Q: What chemical problem does this site on the Mrr-like N-terminal domain-containing restriction system protein from Poribacteria bacterium pose?

A: It mixes greasy leucines with charged lysines and glutamates, and it runs from helices into a terminal loop. A binder has to cover the nonpolar surface while leaving charges and backbone groups with partners or water.

Q: The target sequence is: MNQARLPTKAQLEDKIIEVLLKNRLKNGRDAYMSGPNIGRKIGTYRQPYNTRASDPLSRIHYDILRRLKNEGRVEHSERIGWRLTETEYNGLTLNE

The starting minibinder, 84 residues long, is: MTAREKRIAMLEMKIRYAKRYIAISEEAREAKKADPNAPSDSFVAINGKVVELGDLNADQFKRLLKLLRRIKRRLQRELAEAKA

Here is the predicted structure of the unmutated complex.
């Protein structure tokens, strides 16, 4: 049983996708979520100061987001934040 | 990319997520058998709505899994047709 220690990158990726999907379903197509807010929602934000040097987990979601962006699964709008691409959203949502 | 290729890619993606939703729904159902109050953050997105797996009882899990499996089978048929 993997109870516990640090989450894997795959587990964090899944959480990021879930957070952005919930944000889209709740707040609509134009809703973004900031990088820091994503970190808080997935549990990697742990310090009063968000710096590169102090906690590797406080930055790991940005590495994952960049990879997801390169894969066409998320997109970034400068100064606004992150959301799922339409392609990823449409794949994640199922209809009868 | 052609329209046919885009449709095949989309169907493949939806099938991957249908399989994932089935797996996490089965896990959540088993967890709830062990502890009826087990907390869960897991959800599925279906028909434009979020279904929170932690909120479901046994009958609702059964209906959800039946629906997800039916959707997966339909998508698999559509994919086979698109590739033909």
């Amino acid at each position: 049983m993997n109870q516990a220690r640090l989450p894997t990158k795959a587990q964090l990726e899944d959480k990021i996708i879930e957070v952005l999907l919930k944000n889209r379903l709740k707040n609509g197509r134009d809703a973004y979520m900031s990088g820091p807010n994503i970190g808080r929602k997935i549990g990697t934000y742990r310090q009063p100061y968000n710096t590169r040097a102090s906690d590797p987990l406080s930055r790991i979601h940005y590495d994952i987001l960049r990879r997801l962006k390169n894969e066409g699964r998320v997109e970034h709008s400068e100064r606004i934040g992150w959301r799922l691409t339409e392609t990823e959203y449409n794949g994640l949502t199922l209809n009868e | 990319m052609t329209a046919r290729e885009k449709r095949i890619a989309m169907l493949e993606m939806k099938i991957r997520y249908a399989k994932r939703y089935i797996a996490i729904s089965e896990e959540a159902r088993e967890a709830k058998k062990a502890d009826p109050n087990a907390p869960s953050d897991s959800f599925v997105a279906i028909n434009g709505k979020v279904v929170e797996l932690g909120d479901l009882n046994a009958d609702q899990f059964k209906r959800l899994l039946k629906l997800l499996r039916r959707i997966k089978r339909r998508l698999q048929r559509e994919l086979a047709e698109a590739k033909a």

How do they meet?

A: The binder presents two helices, two strands and a loop between those strands. All structures and binding outcomes here are computed predictions, with no affinity measurements behind them.

Q: What does Glu52→Asp do in the binder's second strand?

A: It is predicted to be harmless but no improvement, so the starting design remains the running best. Both side chains form a salt bridge with target Lys22, which suggests that this pairing tolerates a shorter reach.

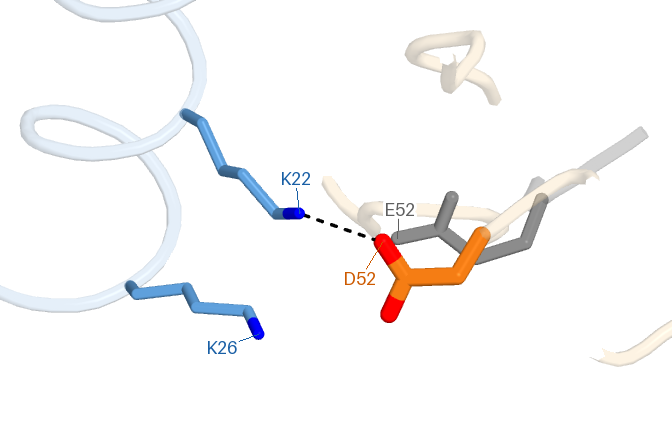
Glu52→Asp is shown with target Lys22 and Lys26, with the old side chain gray, the new one orange and target residues blue. The close-ups each come from a single predicted structure, whose polar contacts are dashed; only those that persist from model to model count as bonds in the text.

Q: And Ala45→Lys, in the first strand?

A: This change is predicted to destabilize the complex severely. The alanine rests against target Leu21 and shares a backbone hydrogen bond with target Leu94. The mutant yields no reliable bound arrangement, so a poor fit for the long, charged lysine is only an inference.

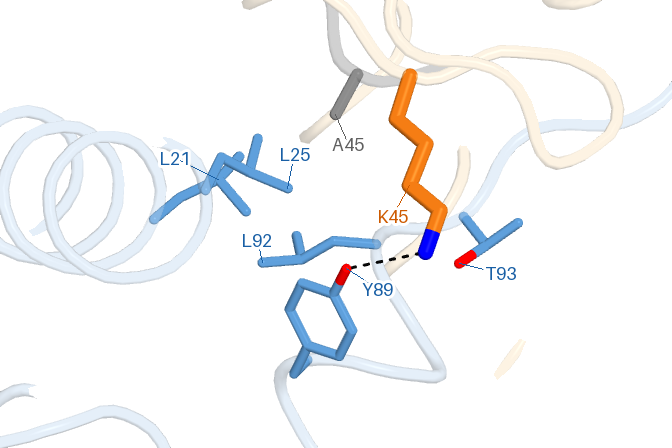
Ala45→Lys is shown with target Leu21, Leu25, Tyr89, Leu92 and Thr93.

Q: How does Leu68→Lys fare in the second helix?

A: It is predicted to be harmful. Either residue only grazes target Leu94, but binder Lys14 and Tyr21 lose hydrogen bonds to the backbones of target Asn90 and Leu92, respectively. The new charge may disturb the binder's own packing.

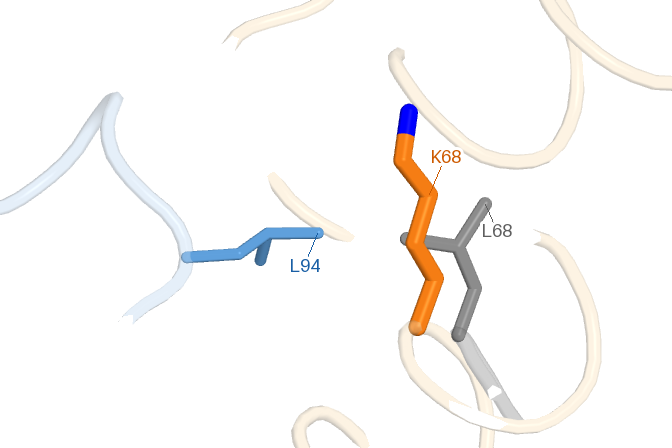
Leu68→Lys is shown with target Leu94.

Q: What about Ala45→Arg together with Ile46→Tyr, both in the first strand?

A: The pair is predicted to be very harmful. Arg45 adds hydrogen bonding to target Tyr89, and Tyr46 keeps the isoleucine's contact with target Leu94 while bonding to Glu96. However, binder Lys14 loses its contacts with target Asn90, Gly91 and Leu94. The bulkier strand may displace the first helix, though this mutant cannot apportion the blame.

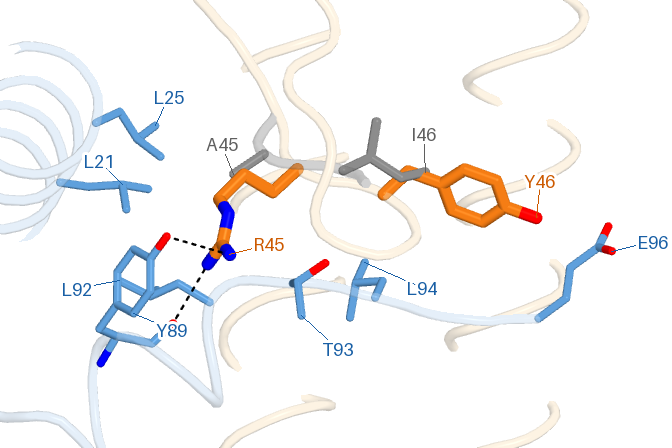
Ala45→Arg and Ile46→Tyr are shown with target Leu21, Leu25, Tyr89, Leu92, Thr93, Leu94 and Glu96.

Q: What happens with Met10→Gln and Lys14→Arg in the first helix?

A: Predicted stability hardly moves, and neither is kept. Gln10 gives up the methionine's contact with target Asn90. Arg14 still bonds to the backbone of target Asn90 and touches Gly91, but lacks the lysine's contacts with target Thr93 and Leu94. Those lost interactions seem dispensable in this combination.

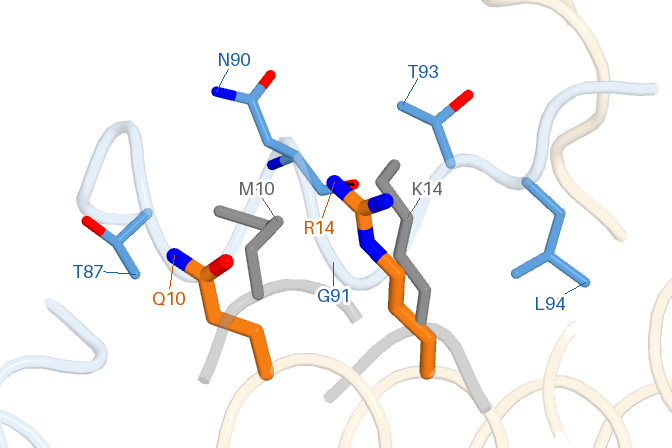
Met10→Gln and Lys14→Arg are shown with target Thr87, Asn90, Gly91, Thr93 and Leu94.

Q: And Glu26→Gln in the first helix, with Ser42→Arg in a loop?

A: Together they are predicted to stabilize the complex, and this mutant becomes the running best. Ser42 has no lasting contact with the target, whereas Arg42 forms a salt bridge with target Glu18. Position 26 makes no steady contact in either form. The new charge pair is the likelier cause, but neither change is tested alone.

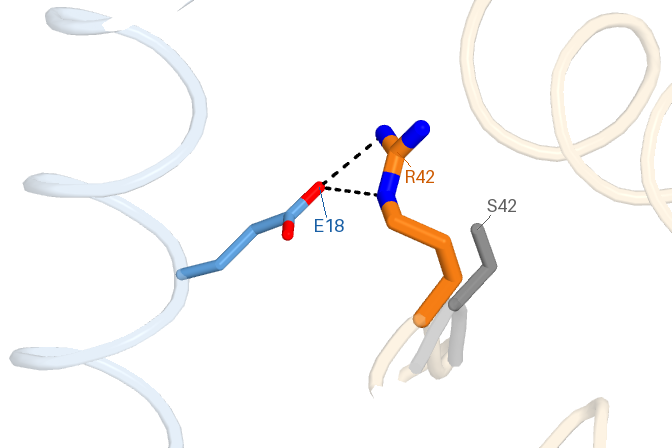
Ser42→Arg is shown with target Glu18.

Q: What does Lys14→Ile do in the first helix?

A: It is predicted to destabilize the complex greatly. The lysine hydrogen-bonds to the backbone of target Asn90 and Thr93, while isoleucine only brushes Gly91 and Leu94. A branched, nonpolar side chain may be a poor neighbor for these polar backbone groups.

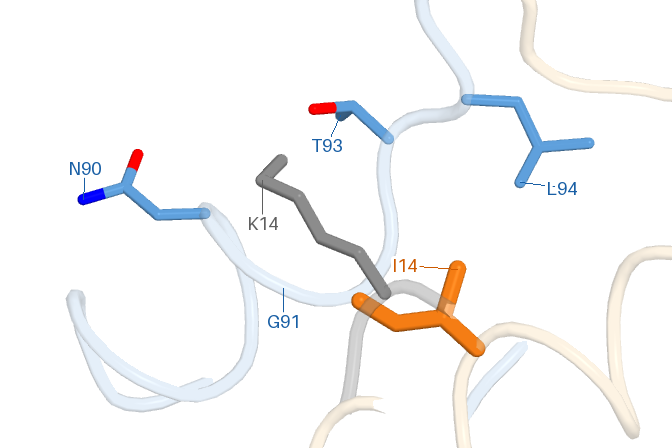
Lys14→Ile is shown with target Asn90, Gly91, Thr93 and Leu94.

Q: How about Ala45→Arg by itself, in the first strand?

A: The change is predicted to be harmful. Arginine trades the alanine's contact with target Leu21 for hydrogen bonds to target Tyr89, Leu92 and Thr93. Meanwhile, binder Met13 leaves target Gly91, and binder Lys14 loses its bond to target Asn90. Every mutant with a long, positive residue at 45 does worse, which suggests that the spot suits something small.

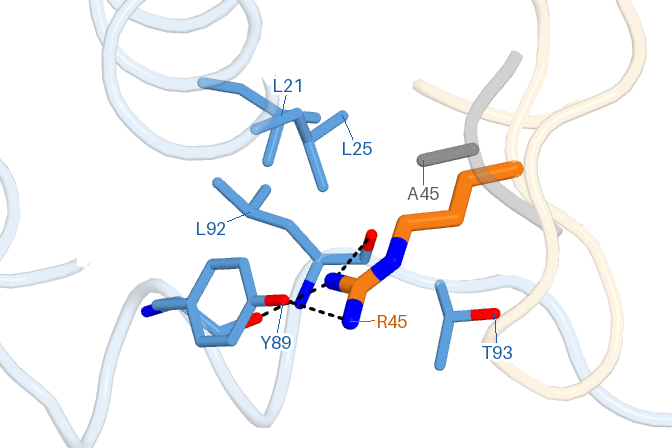
Ala45→Arg is shown with target Leu21, Leu25, Tyr89, Leu92 and Thr93.

Q: What comes of Asn47→Tyr, in the loop between the strands?

A: It is predicted to be neutral and is not kept. The asparagine hydrogen-bonds to target Glu96 and pairs backbone to backbone with Leu94. Tyrosine pairs with the backbone of target Thr93 instead and lies against Leu94, so new packing may offset the lost polar contacts.

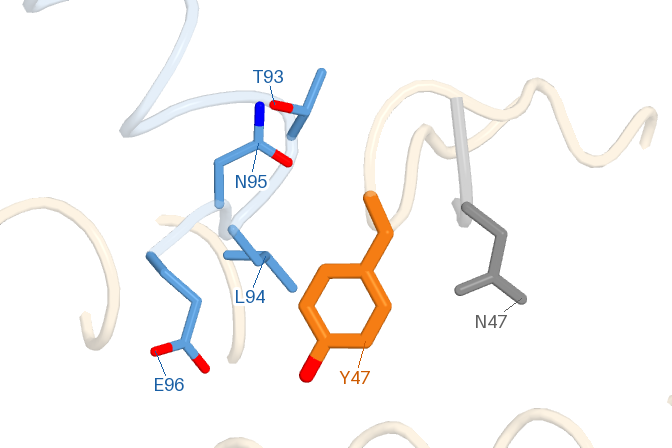
Asn47→Tyr is shown with target Thr93, Leu94, Asn95 and Glu96.

Q: And Leu68→Met, in the second helix?

A: This one is predicted to be harmless, leaving the running best in place. Methionine makes fuller contact with target Leu94 than leucine does, without evident gain. Taken with the lysine mutant, it suggests that staying nonpolar matters more here than exact shape.

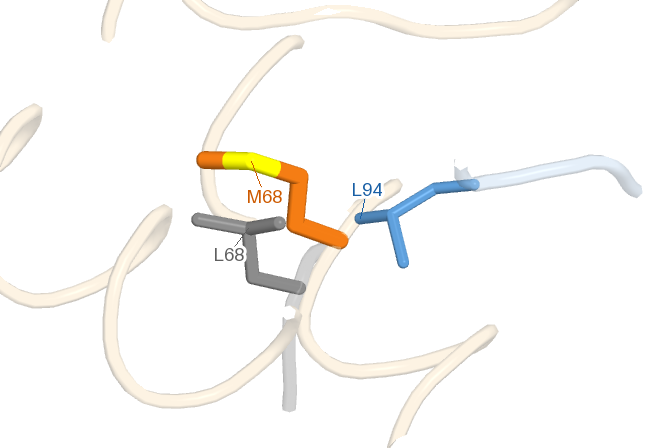
Leu68→Met is shown with target Leu94.

Q: How does Lys14→Ser fare in the first helix?

A: It is predicted to be helpful and joins the running best. Serine only skims target Asn90, Gly91 and Leu94, without the lysine's hydrogen bonds. Binder Met13 gains contact with target Thr87, and binder Tyr17 with target Glu88 and Gly91, although binder Arg42 loses its bridge to target Glu18 and the strands shed some packing. The contacts do not fully explain the gain. Perhaps a small polar residue lets the helix settle in a way that lysine, arginine and isoleucine do not.

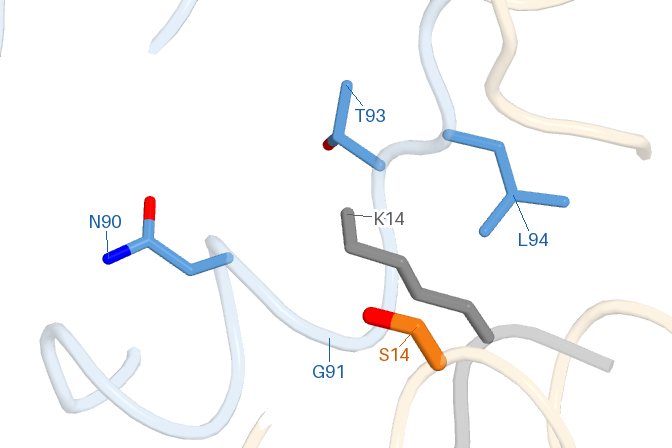
Lys14→Ser is shown with target Asn90, Gly91, Thr93 and Leu94.

Q: What about Met10→Leu with Tyr21→Lys, in the same helix?

A: The combination is predicted to destabilize the complex. Leu10 still touches target Asn90 but no longer Thr87. Lys21 gains a salt bridge to target Glu18 at the cost of the tyrosine's bond to the Leu92 backbone and its packing against Leu94. Binder Tyr17 also loses its bonds to target Arg73 and Glu88. Removing the ring may be the costly part, but the two changes are not separated.

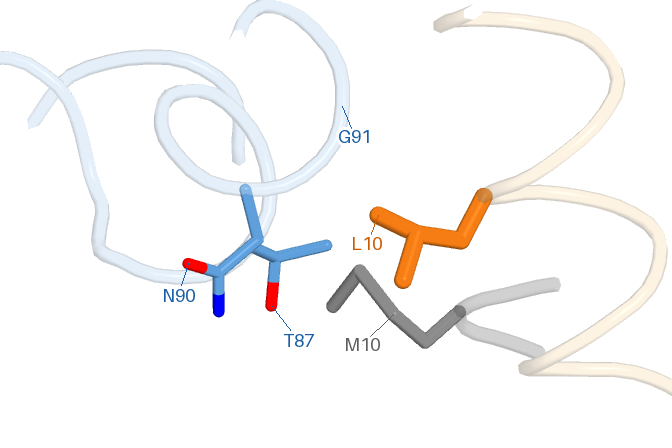
Met10→Leu is shown with target Thr87, Asn90 and Gly91.

Q: And Tyr17→Thr, also in the first helix?

A: Threonine is predicted to stabilize the complex, giving a new running best. The tyrosine reaches out to hydrogen-bond with target Arg73 and Glu88. Threonine instead bonds to the backbone of target Gly91 and nestles against Leu92 and Leu94, and binder Arg42 regains its bridge to target Glu18. With both a hydroxyl and a methyl group, threonine plausibly suits a stretch where backbone lies beside leucines.

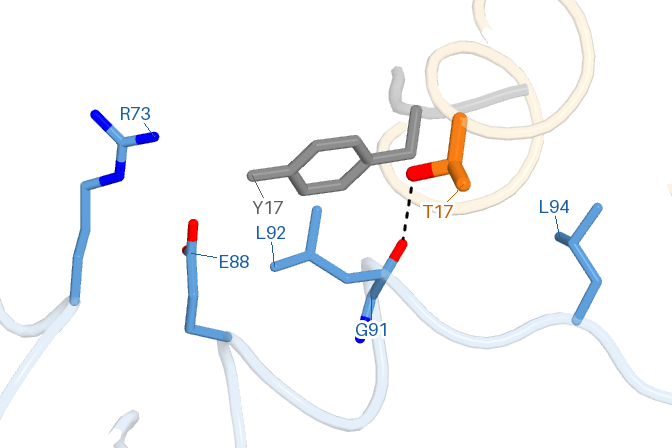
Tyr17→Thr is shown with target Arg73, Glu88, Gly91, Leu92 and Leu94.

Q: What happens with Asn47→Asp in the loop and Val50→Ala in the second strand?

A: They are predicted to be harmless overall, and are not carried forward. Asp47 keeps the bonds to the target backbone but puts a negative charge near target Glu96. Ala50 loses most of the valine's contact with target Lys22 and Leu25, while binder Phe43 and Ala45 pick up Leu25, perhaps compensating.

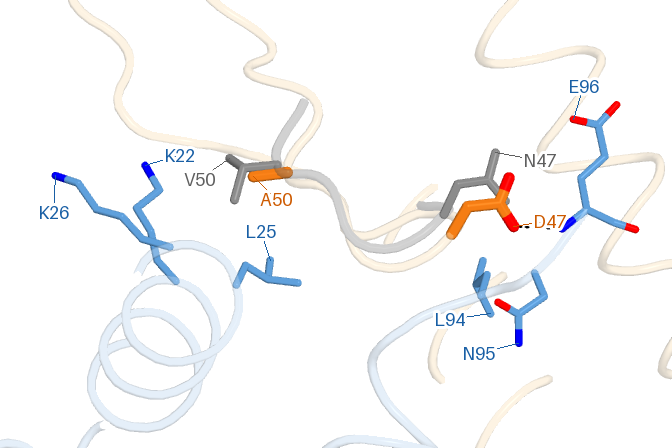
Asn47→Asp and Val50→Ala are shown with target Lys22, Leu25, Lys26, Leu94, Asn95 and Glu96.

Q: What does Val50→Ala do alone?

A: Predicted stability is about the same, so valine stays. Alanine again leaves target Lys22 and scarcely reaches Leu25, suggesting that the valine's packing contributes little.

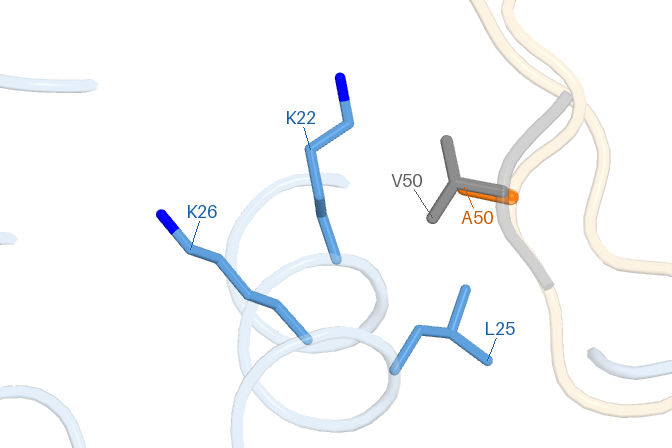
Val50→Ala is shown with target Lys22, Leu25 and Lys26.

Q: And Asn57→Asp, in a binder loop?

A: It is predicted to be neutral and is not kept. Neither residue holds a contact with the target. Binder Val50 and Glu52 gain contacts with target Lys26, to no apparent benefit.

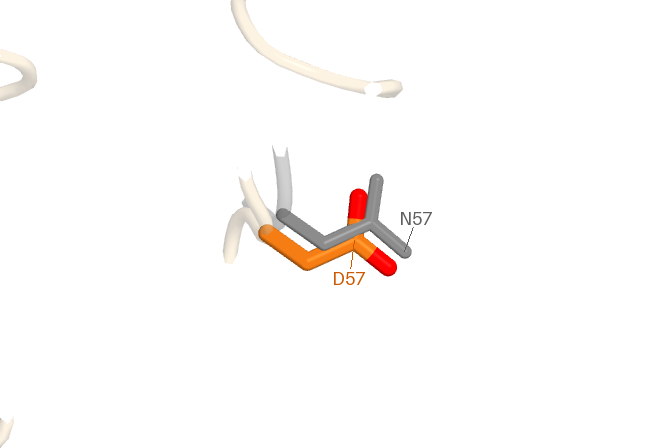
Asn57→Asp is shown with no target residue close enough to draw.

Q: Which design is best overall?

A: The one carrying Lys14→Ser, Tyr17→Thr, Glu26→Gln and Ser42→Arg. It is predicted to form a far more stable complex than the starting design, and its interface is modelled with confidence.

Its sequence is: MTAREKRIAMLEMSIRTAKRYIAISQEAREAKKADPNAPSDRFVAINGKVVELGDLNADQFKRLLKLLRRIKRRLQRELAEAKA

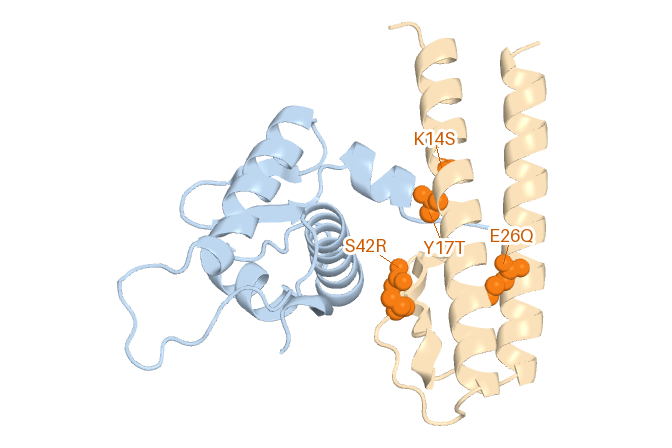
The whole final complex is shown with the target pale blue, the binder pale orange and the side chains that differ from the start as orange spheres.

Q: What does this target want from a binder?

A: The predictions favor a close fit around target Gly91 through Glu96, centered on Leu94. On the binder's first helix, that means a small polar serine at 14, a threonine at 17 that meets both backbone and leucines, and probably tyrosine at 21. Binder Ala45 and Asn47 pair with the backbone of target Leu94, with 45 best kept small and 47 more permissive. On the second helix, Ile71 covers target Leu94 and Arg70 pairs with target Glu96, though neither is varied.

Along the target's other contact helix, the favored design lays binder Phe43 against Leu21, with an arginine at 42 opposite target Glu18 and an acidic residue at 52 opposite target Lys22. The predictions disfavor long, positive side chains at binder position 45, isoleucine at 14 and lysine in place of a nonpolar residue at 68. They also argue against adding hydrogen bonds with bulky strand residues when the first helix loses contacts in exchange.